Editing a nanobody against an archaeal winged helix-turn-helix protein

The target is an archaeal protein containing a winged helix-turn-helix domain, and the sequence used here may be only part of it. The binding site is mostly helical, with contributions from neighbouring loops.

Target sequence: MAEELKDRILKFLEDKRGQKFNIRAISKELGISYATCLKWVEVLIAENKIKVEDYGNIKLVWVEENERPSGEN

Starting binder, a nanobody of 121 residues: QVQLQESGGGLVQAGGSLRLSCAASRSIDSFNFLNWYRQPPGMQRELVATITRSGRIYYADSVKGRFTISRDRARNTVYLQMNSLKPEDTGVYYCNAFELNEELNEDYEYWGQGTQVTVSS

Here is the predicted structure of the unmutated complex.
């Protein structure tokens, strides 16, 4: 069940590529506790599977866009 | 109260190995996560390895293939075997346990005091 939560978090972020979320937003969307969500997010960050911007009291996480050819102005 | 006590740190040459131990004062099966973190000099603490209650294991990309987390339930101890050590592995290594009490909608986090690992070039 714990492993399933990690995958659910990653899937949520992959379904919303390019969008940044704080931990509380993810936890509310998936219906899991903030603390559990944070622990799995930390695992995903450590594995280099998601990006993070850390502003002290706020962490924003996301999955990068896969393909966005440069060519527009 | 839960106590976590790390041991096994020290000074080692690059390429060497160390084994860290974390003895818990309570059954390690009671924790949802057992983790190793490290804090390099002048940097923020970072997750290194995780083992869940069910036995699933996750590593930081920077240590994968070199570090192995394991546990001994009979001794209530978590280990971190560190091989092929590099100067960048230098830091204070912390044992961490995380317990979720869903009945009370509470979580508890426990930290050891840390053990220094220094890898010389």
């Amino acid at each position: 069940m714990a492993e399933e939560l990690k995958d659910r978090i990653l899937k949520f972020l992959e379904d919303k590529r390019g969008q940044k979320f704080n931990i509380r937003a993810i936890s509310k969307e998936l219906g899991i506790s903030y603390a559990t969500c944070l622990k799995w997010v930390e695992v995903l960050i450590a594995e280099n599977k998601i990006k993070v911007e850390d502003y002290g009291n706020i962490k924003l996480v996301w999955v990068e866009e896969n393909e966005r050819p440069s060519g527009e102005n | 109260q839960v106590q976590l006590q790390e041991s096994g740190g020290g000074l080692v040459q690059a390429g060497g190995s160390l084994r860290l131990s974390c003895a818990a004062s309570r059954s390690i099966d009671s924790f949802n996560f057992l983790n190793w973190y490290r804090q390099p000099p002048g940097m923020q603490r970072e997750l290194v390895a995780t083992i869940t209650r069910s036995g699933r294991i996750y590593y930081a990309d920077s240590v994968k293939g070199r570090f192995t987390i394991s546990r001994d339930r009979a001794r209530n101890t978590v280990y971190l075997q560190m091989n092929s050590l590099k100067p960048e592995d230098t830091g204070v290594y912390y044992c961490n346990a995380f317990e979720l009490n869903e009945e009370l909608n509470e979580d508890y986090e426990y930290w050891g005091q840390g053990t220094q690992v220094t890898v010389s070039s």

On the target, K39 offers both a positive charge and a long hydrocarbon stem. Nearby, A35, W40, V43 and A46 provide nonpolar surface, while E3, K6 and E42 add charges. The nanobody meets this site with its framework and its three variable loops, CDR1 to CDR3.

All complexes described here are modelled, and all binding outcomes are predicted rather than measured. Each design edits the template, meaning the best binder so far, and is compared with it.

Assuming the binder acquires F to G at position 33 and D to S at position 107, the complex is predicted to be far less stable. In the template, binder F33 rests against target K39 and W40, and binder D107 against target A35. The edited binder cannot be placed reliably. Losing the aromatic ring is a plausible cost, but the two edits cannot be separated, and both are dropped.

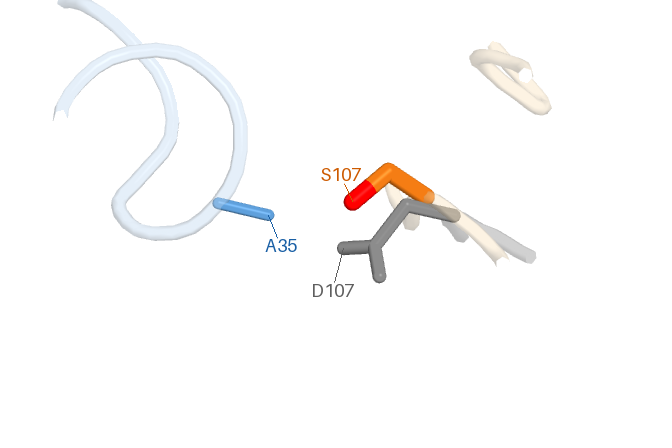
D to S at position 107, overlaid on the template's pose near target A35, with the old side chain gray, the new one orange and the target blue. Throughout, dashed lines are the polar contacts of just the one model drawn; the text goes by what most predictions agree on, which may be fewer bonds.

The edit N to V at position 35 is flagged for a predicted affinity gain. This CDR1 residue only grazes target K39 before and after, so the contacts do not explain the gain, though valine may suit the lysine's hydrocarbon stem. This design becomes the template.

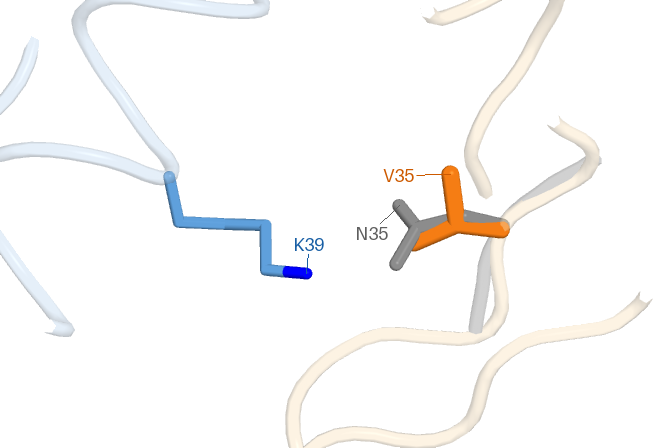
N to V at position 35, beside target K39.

Carrying Y to W at position 58, F to H at position 98 and N to S at position 105, the binder is expected to attach far less firmly. In the template, binder Y58 lies against target K6, W40 and V43, binder F98 covers target A35 and K39, and binder N105 makes no lasting contact. No dependable pose emerges. Extra bulk at 58 or polarity at 98 could disturb the packing, and the template stands.

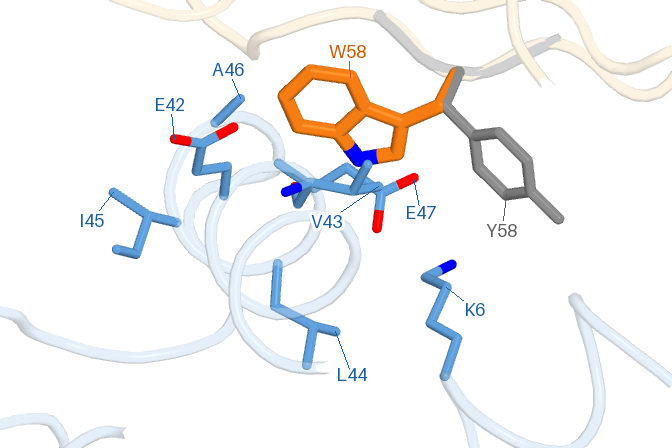
Y to W at position 58, overlaid on the template's pose near target K6, V43 and E47.

The sequence containing D to Y at position 107 is predicted to bind far more loosely. Binder D107 sits against target A35, and with tyrosine there the model finds no convincing arrangement. This single edit suggests that the position needs its negative charge, cannot house a large ring, or both. It is discarded.

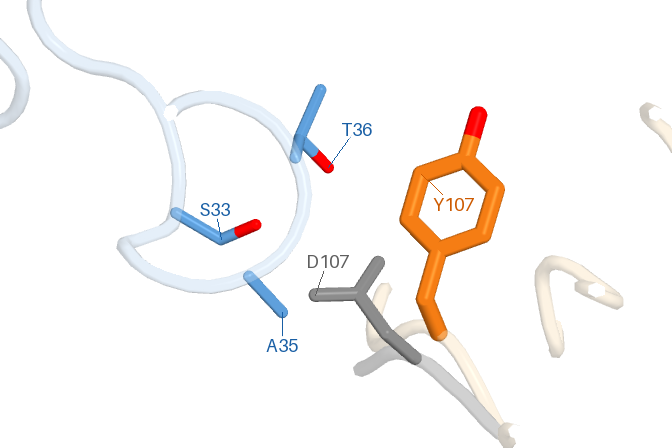
D to Y at position 107, overlaid on the template's pose near target S33, A35 and T36.

Once R to K at position 56, Y to S at position 59 and N to E at position 96 are made, the predicted grip is far looser than the template's. Binder K56 still touches target E3 but loses arginine's salt bridge, and binder S59 brushes only target E47, where tyrosine also brushes A46. Binder E96 replaces a hydrogen bond to target K39 with a salt bridge, while binder E109 loses its own bridge to that lysine. The two acids may be competing for one partner. None of the edits is kept.

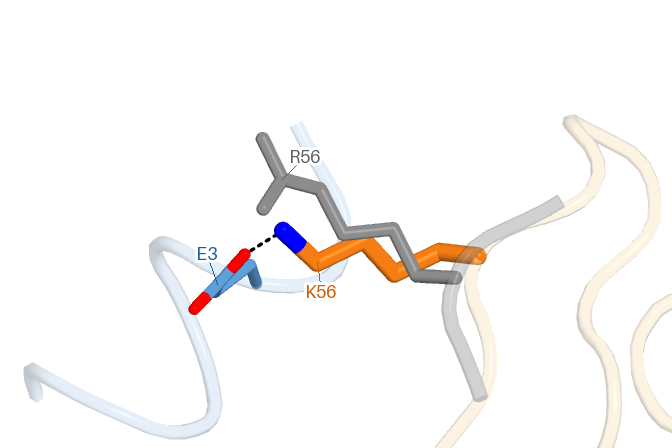
R to K at position 56, beside target E3.

Assuming the binder acquires L to I at position 100, the modelled complex is about as stable as before. Either side chain only skims target T36, so moving the branch point probably matters little. The template keeps L100.

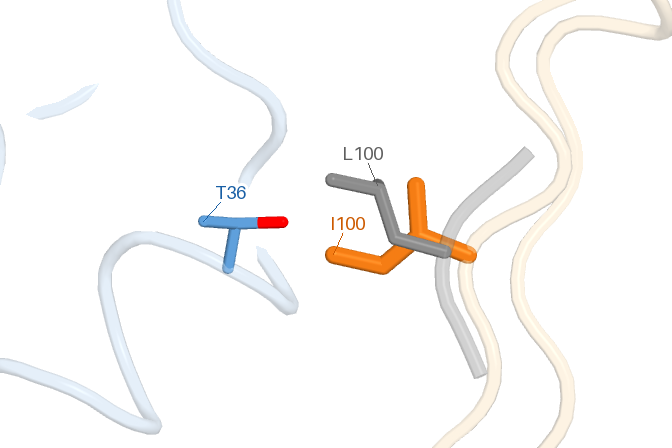
L to I at position 100, beside target T36.

Together, R to W at position 56, Y to F at position 59 and D to N at position 107 are flagged for a large predicted affinity loss. In the template, binder R56 forms a salt bridge with target E3, binder Y59 lightly touches target A46 and E47, and binder D107 meets target A35. The new pose is too uncertain to read. Losing the acid at 107 is one possible cause among the three edits, all of which are dropped.

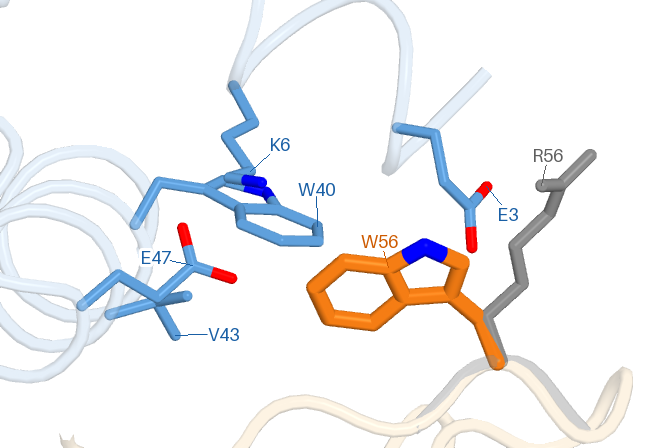
R to W at position 56, overlaid on the template's pose near target E3, K6 and W40.

Carrying F to I at position 31 and L to I at position 100, the binder is expected to attach with about equal firmness. Binder position 31 has no persistent contact either way. Binder I100 now settles against target T36, which leucine only skims, but the closer contact brings no evident benefit. The template is unchanged.

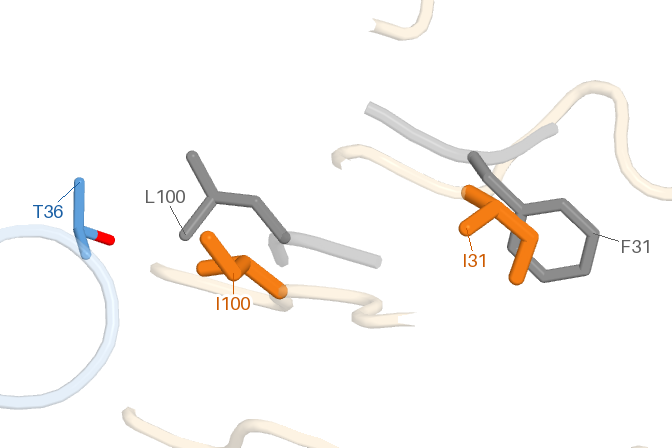
L to I at position 100 and F to I at position 31, with target T36.

The sequence containing R to S at position 56 and D to E at position 107 is predicted to bind more tightly. Binder S56 makes a hydrogen bond to target E3 in place of arginine's packing and salt bridge. Binder E107 keeps the contact with target A35 and adds a hydrogen bond to target S33. Glutamate's extra methylene plausibly supplies the reach while preserving the charge, although neither edit is tested alone. Both enter the template.

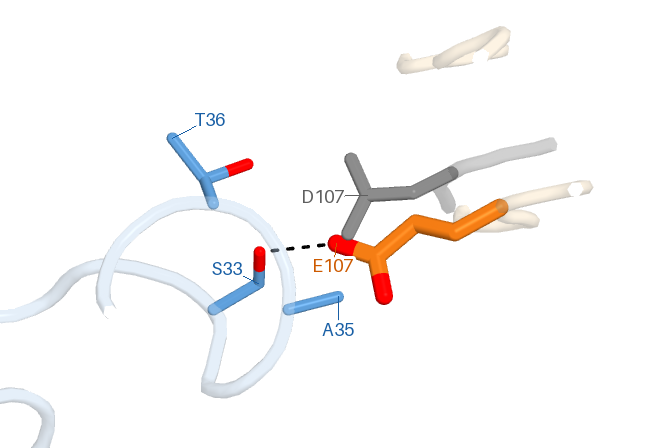
D to E at position 107, beside target S33, A35 and T36.

Once F to M at position 31, V to N at position 35 and E to F at position 107 are made, the binder is expected to grip far more loosely. In the template, binder F31 makes no lasting contact, V35 grazes target K39, and binder E107 engages target S33 and A35. The design has no trustworthy pose. It undoes a favorable edit at 35 and again replaces the acid at 107 with a ring, either of which may contribute. It is set aside.

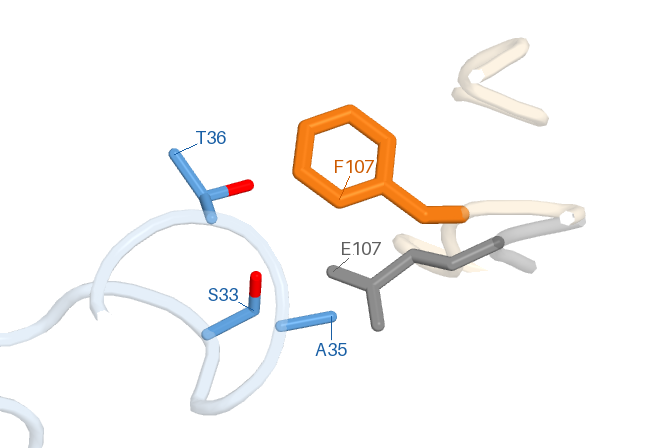
E to F at position 107, overlaid on the template's pose near target S33, A35 and T36.

Assuming the binder acquires S to G at position 30, N to D at position 32 and S to E at position 56, the complex is predicted to be more stable. Binder positions 30 and 32 have no regular contact with the target before or after. Binder E56 touches target E3, but gives up serine's hydrogen bond and brings two negative charges together. The contacts therefore leave the gain unexplained. All three edits pass into the template.

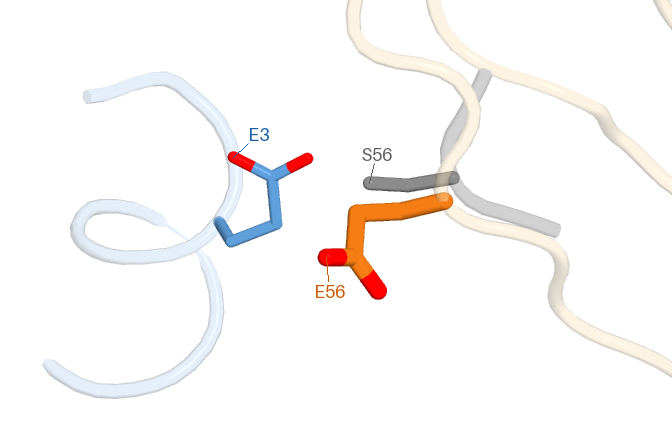
S to E at position 56, beside target E3.

The edit F to L at position 98 is flagged for a predicted gain in affinity. Leucine keeps the ring's contacts with target A35 and K39, and binder V35 now also presses against target K39. The smaller side chain may let its neighbours close around the lysine's stem while keeping the patch nonpolar. This design becomes the template.

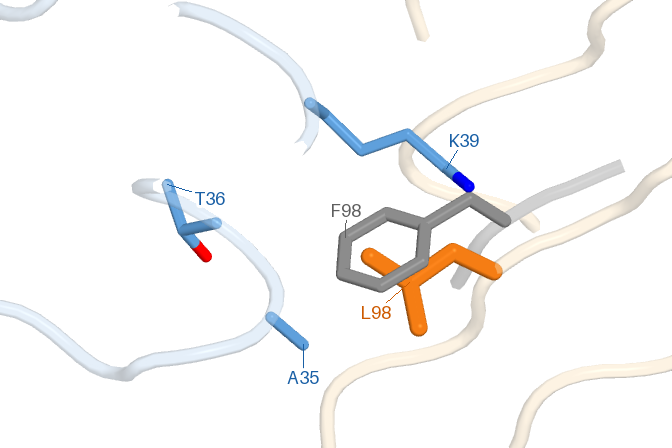
F to L at position 98, beside target A35, T36 and K39.

Carrying Y to R at position 58, the binder is expected to attach less firmly. Arginine still touches target K6 and V43 and gains a salt bridge to target E3. However, it loses tyrosine's contact with target W40 and puts a positive charge near target K6. These costs appear to outweigh the new bridge, and the template keeps Y58.

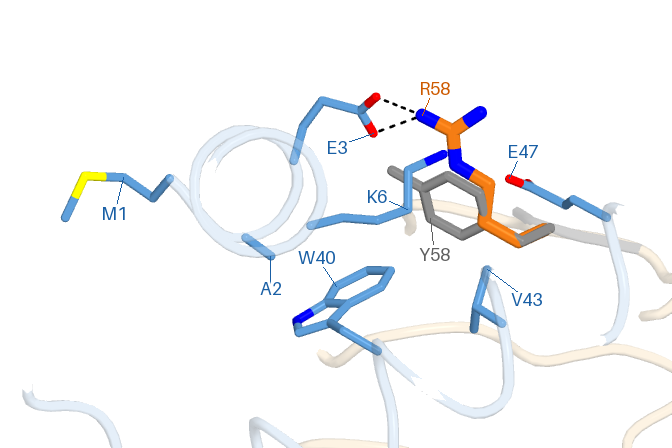
Y to R at position 58, among target E3, K6, W40 and V43.

The sequence containing L to E at position 98 is predicted to bind far more loosely. Glutamate forms a salt bridge with target K39, and binder E102 gains a hydrogen bond to target T36, but leucine's packing against target A35 and K39 disappears. Taking a charge out of water is costly, and the new polar contacts probably cannot repay both that cost and the lost packing. Leucine stays.

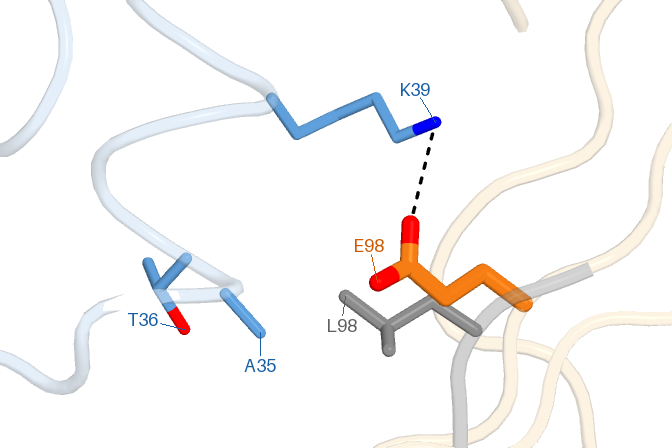
L to E at position 98, beside target A35, T36 and K39.

Once L to F at position 100 is made, the predicted grip is about as tight as the template's. Leucine's glancing contacts with target S33 and T36 give way to a ring that holds no lasting contact, which suggests that they contribute little. The edit is not kept.

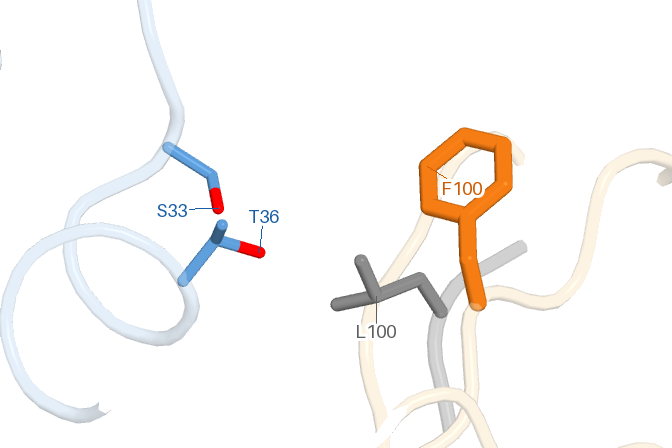
L to F at position 100, with target S33 and T36.

Assuming the binder acquires Y to H at position 58, the computed stability of the complex is about the same. Histidine preserves the packing against target K6, W40 and V43 and adds a hydrogen bond to that lysine. Set beside the arginine design, this suggests that a ring reaching target W40 matters more than an added polar bond. The template retains tyrosine.

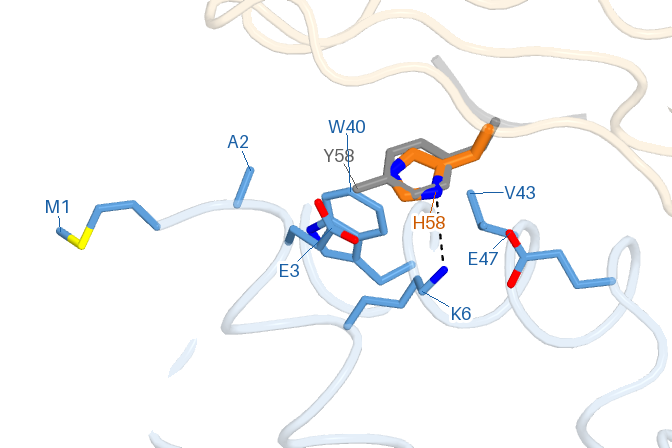
Y to H at position 58, among target E3, K6, W40 and V43.

The edit E to D at position 56 is flagged as making little difference to predicted affinity. Both acids lie near the like charge of target E3, so shortening the side chain seems to change little. The template keeps E56.

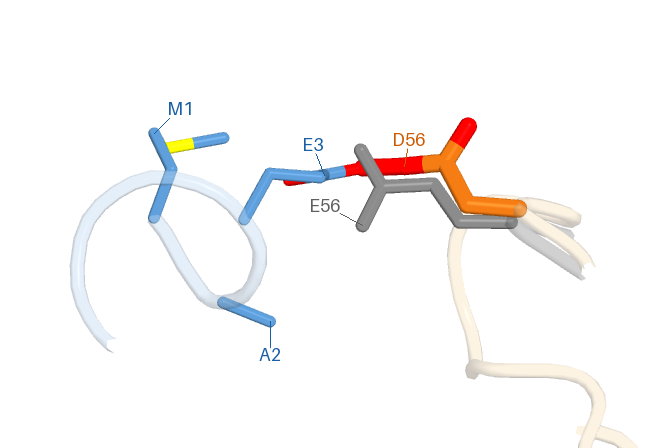
E to D at position 56, with target M1, A2 and E3.

Carrying L to V at position 100, the binder is expected to attach about as firmly as before. Valine, like leucine, only brushes target S33 and T36. Binder E107 gains packing against target S33 without an evident benefit, and the template stands.

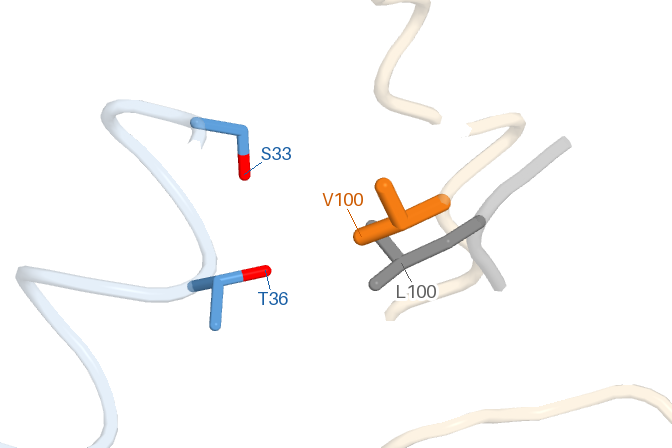
L to V at position 100, beside target S33 and T36.

The sequence containing F to L at position 33, E to R at position 56 and E to S at position 107 is predicted to bind far more loosely. The edits remove the ring lying against target K39 and W40, reverse the charge near target E3, and take away the acid that meets target S33 and A35. With no reliable pose, the loss cannot be divided among them. None is kept.

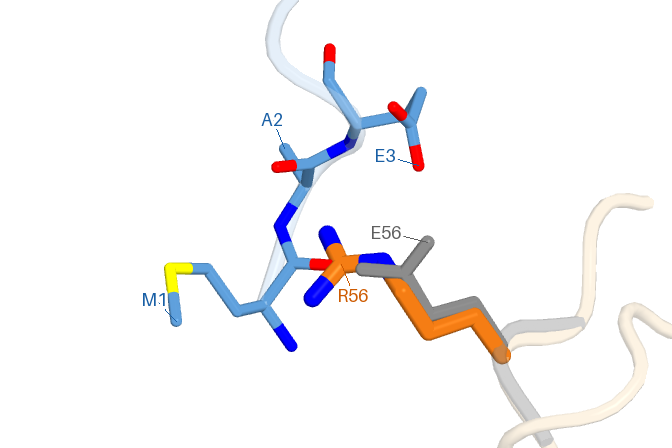
E to R at position 56, overlaid on the template's pose near target M1, A2 and E3.

The best design overall is the template established by F to L at position 98. It differs from the starting binder by G30, D32, V35, E56, L98 and E107. Its predicted binding is far better than that of the start, and its interface is modelled with confidence.

Final sequence: QVQLQESGGGLVQAGGSLRLSCAASRSIDGFDFLVWYRQPPGMQRELVATITRSGEIYYADSVKGRFTISRDRARNTVYLQMNSLKPEDTGVYYCNALELNEELNEEYEYWGQGTQVTVSS

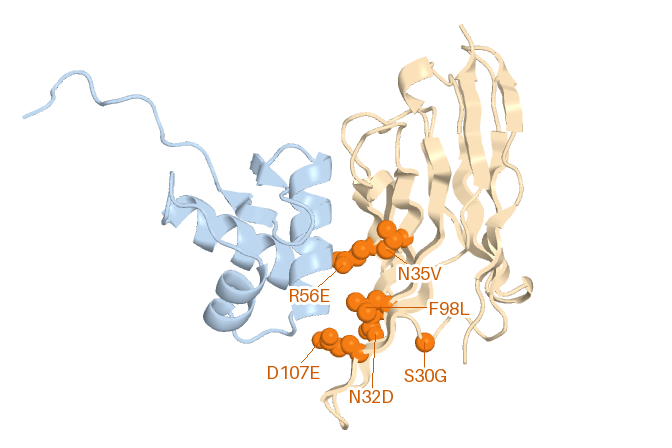
The whole final complex, with the target pale blue, the binder pale orange and the side chains that differ from the start as orange spheres.

The predictions favor a binder that serves both parts of target K39. Nonpolar binder residues F33, V35 and L98 pack around it, while binder Y37 and N96 supply hydrogen bonds and E109 a salt bridge. At binder position 98, leucine does better than phenylalanine and far better than glutamate. Position 58 favors tyrosine or histidine, rings that join binder F33 and T52 against target W40. Position 107 appears to need an acid, with glutamate reaching target S33. Every design lacking that acid fares far worse, though only tyrosine is tested alone.

The unedited framework completes the modelled interface: binder Y37, L47, A60 and D61 meet the target between E42 and N48, and binder Q44 touches target D54. Binder position 100 accepts every nonpolar side chain tried, and position 56 does not seem to need a salt bridge. The predictions argue against trading nonpolar packing for a salt bridge at 58 or 98. More tentatively, because those edits come only in combination, they also argue against removing the ring at 33 or adding a competing acid at 96.